# Designing a nanobody against a cyanobacterial nuclease

The target is a nuclease from Cyanophyceae, or possibly one domain of it: MLLTACQSMVPSQGLTVAVKGIMSGREFEVEGTTAAPDVTERIRLEGIDVPDVRQQPWGEAAKAQLEQQLRNQTVLLETDAEPRDAIGRRLAYVWQNGVLLNEMMVAKGYAIVTPHLPNSKYDQRLLHAQEYARVLGLGVWNPAQPLRVSPAEFRSQRRQERVGRGE

The starting nanobody, numbered sequentially along its chain, is: QVQLQESGGGLVQPGGSLRLSCAASGSIFIILILGWYRQAPGKQRELVAAIKSDGKPGYADSVKGRFTISRDNAKNTVYLQMNSLKPEDTAVYYCTALLIRRMETYWGQGTQVTVSS

In silico complex, binder last:
């Protein structure tokens, strides 16, 4: 009998950290990535994007959901091939009590999937979660309260407005 | 660990009806969403219906008004009533489950639905 194990992925490896603050539905601050006390680090949920906190109503909803899950908690951080973004934030798949929070945010309609090669470990799970949220009309997929522009476009529009007003 | 058992597929004439069933068993904590995918030969899988634990259903545009999903939470069973069937509905239908504590999708073995004159 031939054993094929190339698809066996186990989320038990990673760095356990304490959550110190929530910036948005995809970015939070942790302590415990080094031995030094009071050193904190920014974590960005890999593979997803969320509405900006000023992008109502879903930006505040996404932040509140993540805060509800992470307030006073520890989490397991799992990295993929590229561990940091261009500004030094740690890119992570975030686990709590056996739940992949990146996937939970998508499944509930608080996040959209944004593939980020070479980091693709959970892309299929994230895409499946998004299909459920879309079919069920959850969160950003609610036809009565649609997300009018993507989170990336919203941030781009705000940058252009700031440049045009007070450069 | 979750096991999904589909039943109710078969051959039916255009305009006919079928009712699919899927029972979930095994180490079940809380099933967040039960649903139905289908895959026709040479095509990608398509999620056609899903239902949350609170009974809120959702449908793909291609089946709205013709298919009805329901669930029996006591039996962890989902049903798909398929009416006004068309040849385009011919596919293998797969039951799926998304579990809260694992946030993982589980799949059944599939049941063939063939709509032909």

All structures here are predicted, and every change in binding is a computational model's assessment of them rather than a measurement.

## The CDR2 and CDR3 loops

Q: The starting nanobody is the first template, the design to beat. What happens with arginine in place of its Lys52, proline in place of Leu98 and phenylalanine in place of Ile100?

A: Computed binding goes down. In the template, Lys52 rests against target Leu136 and Leu138, Leu98 lies on target Tyr132, and Ile100 grazes target Val99. The new design has no reliable pose, so its contacts are unknown. Proline may distort CDR3, though any of the replacements could be responsible.

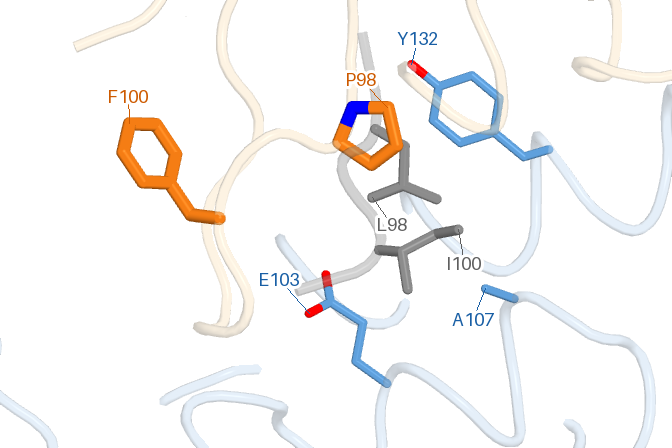
Proline in place of Leu98 and phenylalanine in place of Ile100, overlaid on the template's pose near target Ala107 and Tyr132, with old side chains gray, new ones orange and target residues blue. The close-ups each come from a single predicted structure, whose polar contacts are dashed; the text follows the consensus of the predictions, so the two can differ.

Q: What about tryptophan in place of both Lys52 and Arg101?

A: This design is inferior by the score, and cannot be placed with confidence. Arg101 only brushes target Asn97, Gly98 and Val99. Lys52 has more to lose: its flexible hydrocarbon stem can settle against the two target leucines in a way that a broad, rigid ring perhaps cannot.

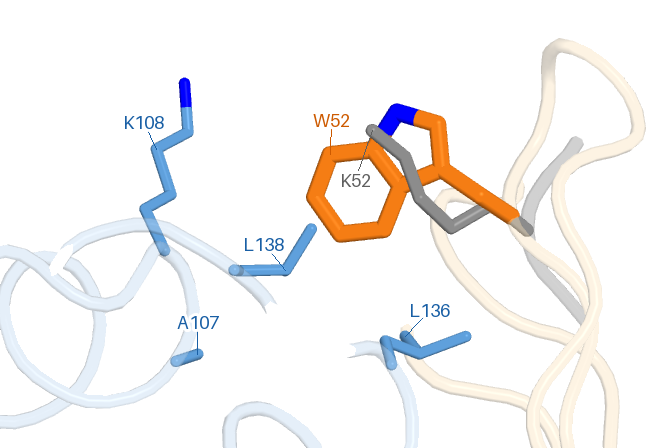
Tryptophan in place of Lys52, with target Leu136 and Leu138.

Q: How does the template respond to arginine in place of Tyr59 and threonine in place of Leu98?

A: Its computed binding goes down, and the pose becomes uncertain. Tyr59, in CDR2, makes only glancing contact with target Val135. Threonine is shorter and more polar than leucine, so it plausibly covers the ring of target Tyr132 less well.

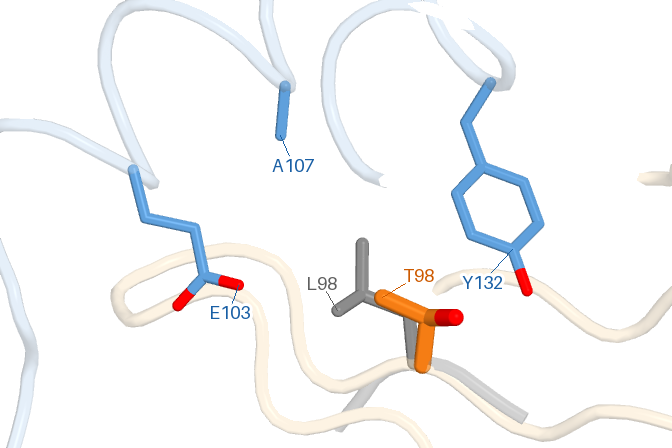
Threonine in place of Leu98, overlaid on the template's pose beside target Glu103, Ala107 and Tyr132.

Q: What comes of phenylalanine in place of Leu98, histidine in place of Arg101 and isoleucine in place of Glu104?

A: The design is far superior by the score and becomes the template, with all three replacements. Phe98 keeps the contact with target Tyr132 and also reaches target Ala107. Binder Ile100 and Met103 now meet Ala107 too, and framework Tyr37 packs against Tyr132. His101 skims target Val99 and Met104, while Ile104 skims target Cys6 and Gln7.

Several polar links disappear: the salt bridge from binder Glu104 to target Arg125, the hydrogen bond from the binder's Met103 backbone to that arginine, and the one from binder Lys56 to the backbone of target Leu136. Wider nonpolar packing seems to outweigh them, although no single replacement can take the credit.

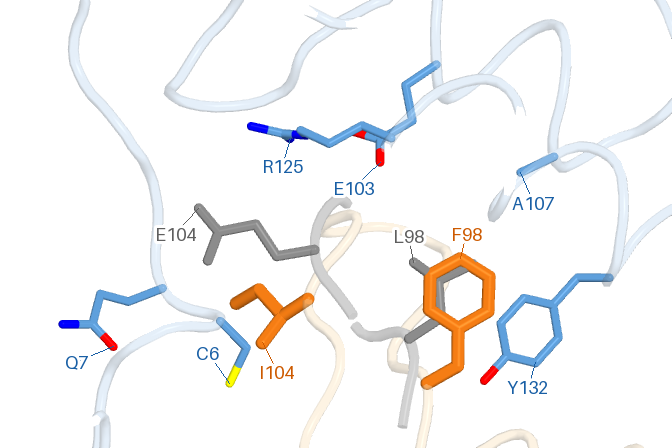
Isoleucine in place of Glu104 and phenylalanine in place of Leu98, with target Cys6, Gln7, Ala107, Arg125 and Tyr132.

Q: And with tyrosine in place of Ala50 and phenylalanine in place of Met103?

A: Computed binding goes down sharply, and no dependable pose emerges. In the template, little Ala50 sits against target Tyr132 and Leu136, while Met103 spans target Val99, Glu103, Met104 and Ala107. Both sites are already in close contact, so rigid rings may crowd them.

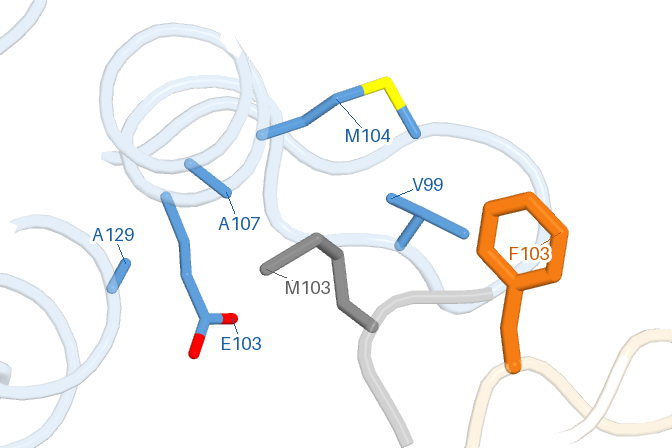
Phenylalanine in place of Met103, overlaid on the template's pose among target Val99, Glu103, Met104 and Ala107.

## CDR1 and its neighboring loops

Q: What is the effect of aspartate in place of Ile33 and threonine in place of Ser53?

A: Computed binding goes up greatly, and this design takes over as the template. Ile33, in CDR1, lay against target Tyr132 and Leu136. Asp33 still packs against Tyr132 and adds a hydrogen bond to it, a natural pairing of carboxylate and tyrosine hydroxyl. Binder Tyr59 also gains a backbone-to-backbone hydrogen bond with target Val135.

In exchange, binder Thr96 loses its hydrogen bond to Tyr132, Tyr37 its packing there, and Phe98 its contact with target Ala107. Neither serine nor threonine at 53 touches the target consistently, which makes aspartate the likelier cause, though it is never tested alone.

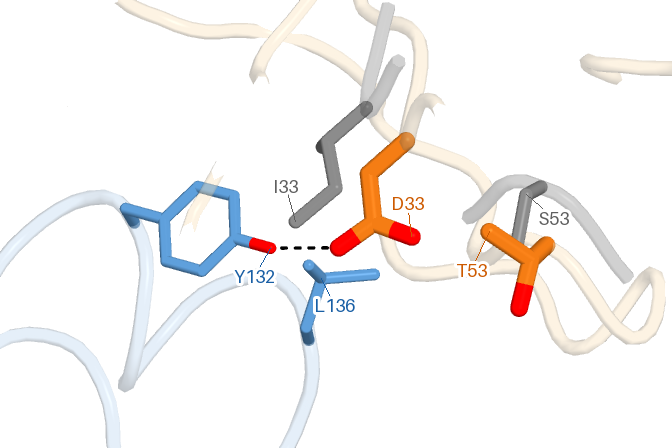
Aspartate in place of Ile33 and threonine in place of Ser53, with target Tyr132 and Leu136.

Q: How does a design fare with leucine in place of Asp33, methionine in place of Ile51 and lysine in place of Gly58?

A: By the score it is far inferior. The nanobody adopts a different pose, with Leu33 against target Ala36, Lys58 against target Pro37 and Met51 grazing that proline. Leucine cannot make aspartate's hydrogen bond, and lysine adds bulk where glycine lay near target Val135 and Leu136. Either could disfavor the template's pose.

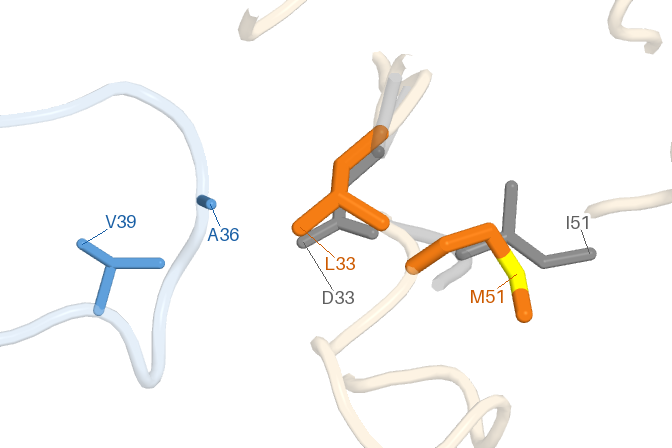
Leucine in place of Asp33 and methionine in place of Ile51, with the old binder overlaid on the new pose near target Ala36 and Val39.

Q: What follows from glutamate in place of Ile51, phenylalanine in place of Ile104 and leucine in place of Tyr106?

A: Computed binding goes down steeply. The pose shifts, and Glu51 brushes target Leu136 just as isoleucine did. Binder positions 104 and 106, which have no lasting contact in the template, now lightly touch the target's N-terminal stretch from Thr4 to Gln7. These faint contacts do not explain so large a loss.

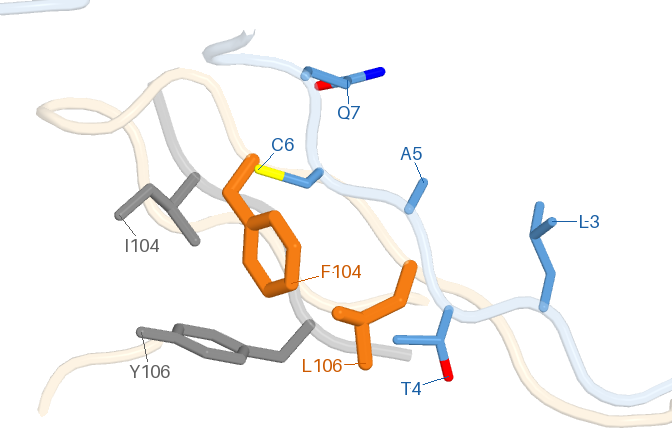
Phenylalanine in place of Ile104 and leucine in place of Tyr106, beside target residues Leu3 to Gln7.

Q: What if the binder has tryptophan in place of Asp33 and valine in place of both Tyr59 and Tyr106?

A: The result is much inferior by the score, with no trustworthy pose. Tryptophan is far bulkier than aspartate and cannot accept a hydrogen bond from target Tyr132 as a carboxylate does. Valine at 59 could still bond to target Val135 through its backbone, but whether it does is unknown.

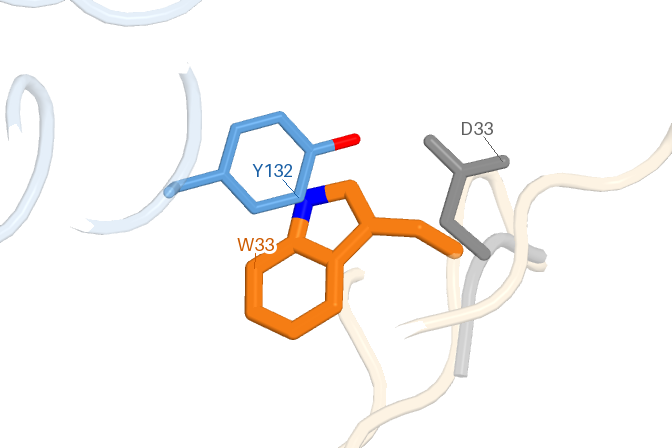
Tryptophan in place of Asp33, overlaid on the template's pose next to target Tyr132.

## CDR3 and the flanks of the interface

Q: What do methionine in place of Leu34, phenylalanine in place of Met103 and proline in place of Ile104 do?

A: Computed binding goes down. Binder position 34 stays clear of the target, but the pose moves. Phe103 keeps target Glu103 and picks up His128, while losing the target's Val99, Met104 and Ala107. Binder Pro104 and Tyr37 also meet His128, and His101 settles on Val99. Both designs with Phe103 lose ground, suggesting that flexible methionine follows this surface better.

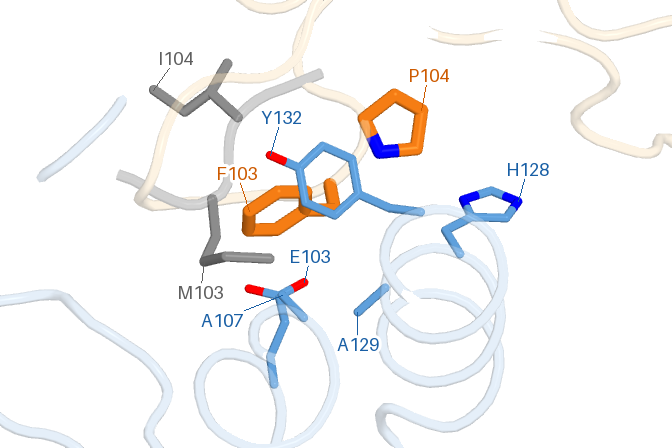
Phenylalanine in place of Met103 and proline in place of Ile104, with the old binder overlaid on the new pose near target Glu103, Ala107 and His128.

Q: Where do serine in place of both Pro57 and Gly58, and glycine in place of Arg102, leave the design?

A: They leave it far inferior by the score, without a convincing pose. The old residues make only light contacts: Pro57 with target Leu136, Gly58 with target Val135 and Leu136, and Arg102 with target Asn97 and Val99. Since proline stiffens a backbone and glycine allows unusual bends, altered loop shape is a possible explanation.

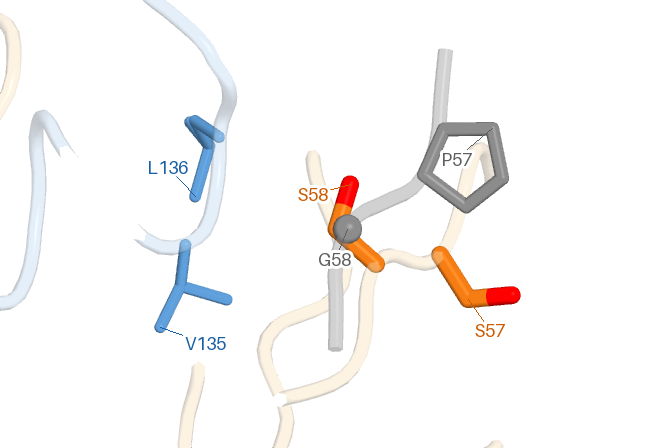
Serine in place of both Gly58 and Pro57, with target Val135 and Leu136.

Q: What happens with tyrosine in place of Asp33 and valine in place of Ile100?

A: Computed binding goes down by a wide margin. Tyr33 lies against target Tyr132 and Leu136 but lacks aspartate's hydrogen bond. Ile100 packs against Tyr132 in this template, whereas the shorter valine has no stable contact. As the pose shifts, binder Tyr59 loses its backbone bond to target Val135. Binder Tyr37 gains a hydrogen bond to target His128 and packs against it and Glu131, apparently too little compensation.

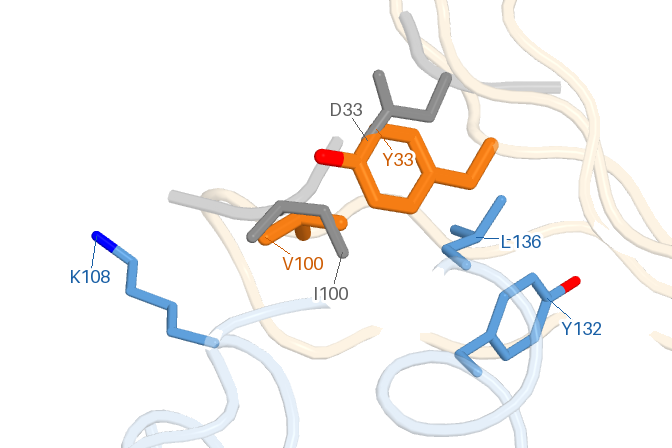
Tyrosine in place of Asp33 and valine in place of Ile100, with target Lys108, Tyr132 and Leu136.

Q: What about alanine in place of Ile100, tryptophan in place of Arg102 and tyrosine in place of Ile104?

A: The design is inferior by the score. Ala100 scarcely reaches target Tyr132, Trp102 rests on target Val99, and Tyr104 grazes target Ser8. The pose slips, and binder Met103 loses target Met104. Added bulk at the edge seems not to repay the thinner packing at the center.

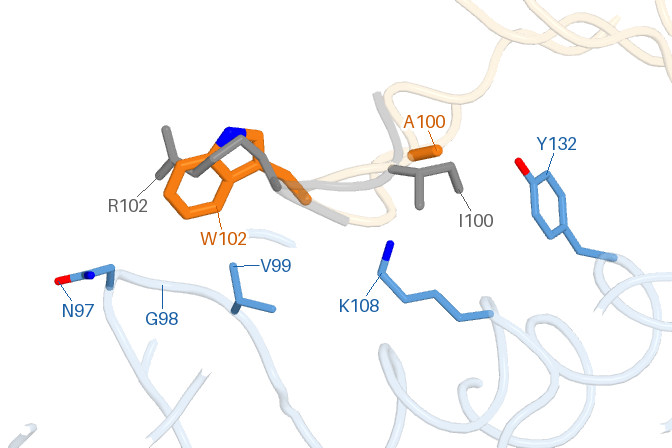
Tryptophan in place of Arg102 and alanine in place of Ile100, with target Asn97, Val99, Lys108 and Tyr132.

## Around target Tyr132, Val135 and Leu136

Q: What results from glutamate in place of Asp33 and phenylalanine in place of Ile51?

A: Computed binding goes down a long way, and the pose is unresolved. Glutamate keeps the charge but is one carbon longer, which may misplace its carboxylate relative to target Tyr132. Phenylalanine could also disturb CDR2, where Ile51 lightly touches target Leu136.

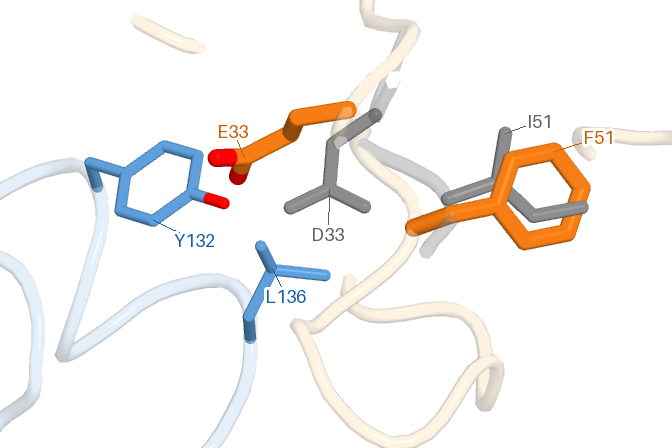
Glutamate in place of Asp33 and phenylalanine in place of Ile51, overlaid on the template's pose near target Tyr132 and Leu136.

Q: How do methionine in place of Tyr59 and leucine in place of Ile100 compare?

A: The design is about level by the score, so the template stays. Met59 only skims target Val135, without the backbone bond, and Leu100 leans on target Lys108 instead of Tyr132. Meanwhile, binder Lys56 regains its hydrogen bond to the backbone of target Leu136. The gains and losses may roughly cancel.

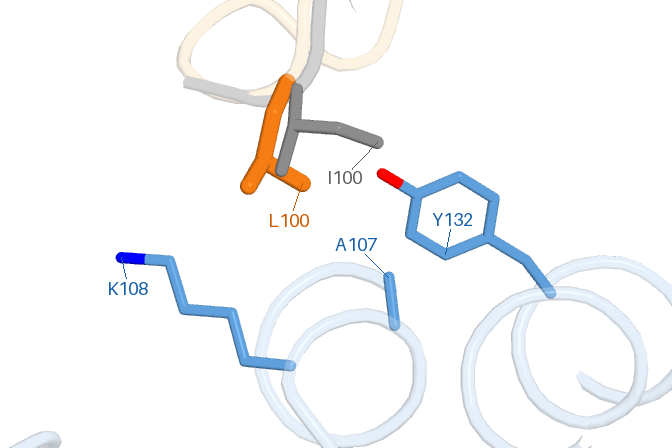
Leucine in place of Ile100, with target Ala107, Lys108 and Tyr132.

Q: What is the outcome with glutamate in place of Asp33, methionine in place of Ile51 and leucine in place of Tyr106?

A: The design is greatly inferior by the score and yields no credible pose. Ile51 contributes little direct contact and Tyr106 none that lasts, so suspicion falls again on the bond from Asp33 to target Tyr132. Every design that replaces this aspartate suffers a large loss, although each carries other replacements too.

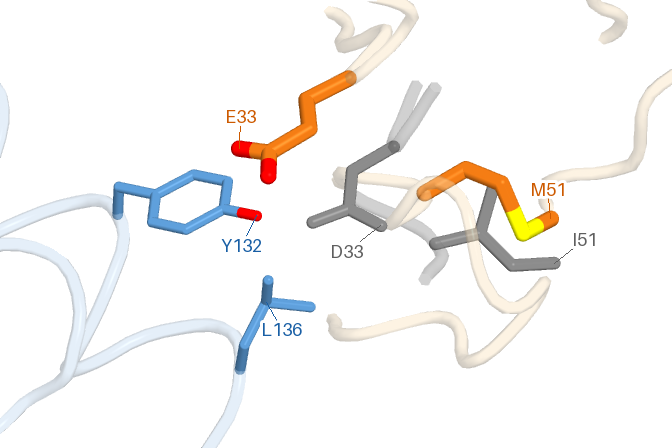
Glutamate in place of Asp33 and methionine in place of Ile51, with target Tyr132 and Leu136.

## The whole interface

The best design is the last template, which brings Asp33, Thr53, Phe98, His101 and Ile104 to the starting nanobody. It is far superior to the start by the score, and its interface is predicted with confidence.

Its sequence is: QVQLQESGGGLVQPGGSLRLSCAASGSIFIILDLGWYRQAPGKQRELVAAIKTDGKPGYADSVKGRFTISRDNAKNTVYLQMNSLKPEDTAVYYCTAFLIHRMITYWGQGTQVTVSS

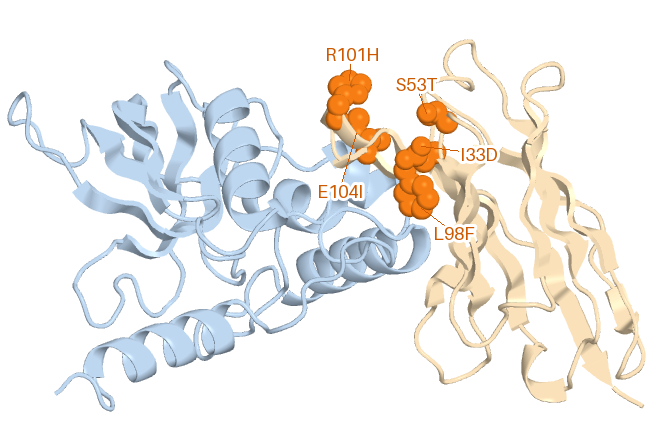
The final complex, with the target pale blue, the binder pale orange and the side chains that differ from the start as orange spheres.

The predictions favor a binder that surrounds target Tyr132: a short hydrogen-bond acceptor, aspartate, at position 33, an aromatic ring at 98, and a medium-sized nonpolar side chain at 100. Framework Leu47 adds packing against target Glu131, Tyr132 and Val135, plus a backbone hydrogen bond to Glu131.

On one side, they favor small Ala50 against target Leu136 and slender Lys52 across Leu136 and Leu138. Binder Tyr59 bonds to the Val135 backbone, though this link appears exchangeable. On the other side, flexible Met103 covers target Val99, Glu103, Met104 and Ala107, and the salt bridge to target Arg125 is dispensable.

The replacements to avoid, judged only in combination with others, are longer or nonpolar side chains at 33, rings at 50, 52 or 103, proline or threonine at 98, and valine, alanine or phenylalanine at 100. The predictions also favor leaving Ile51, Pro57 and Gly58 alone, despite their light contacts.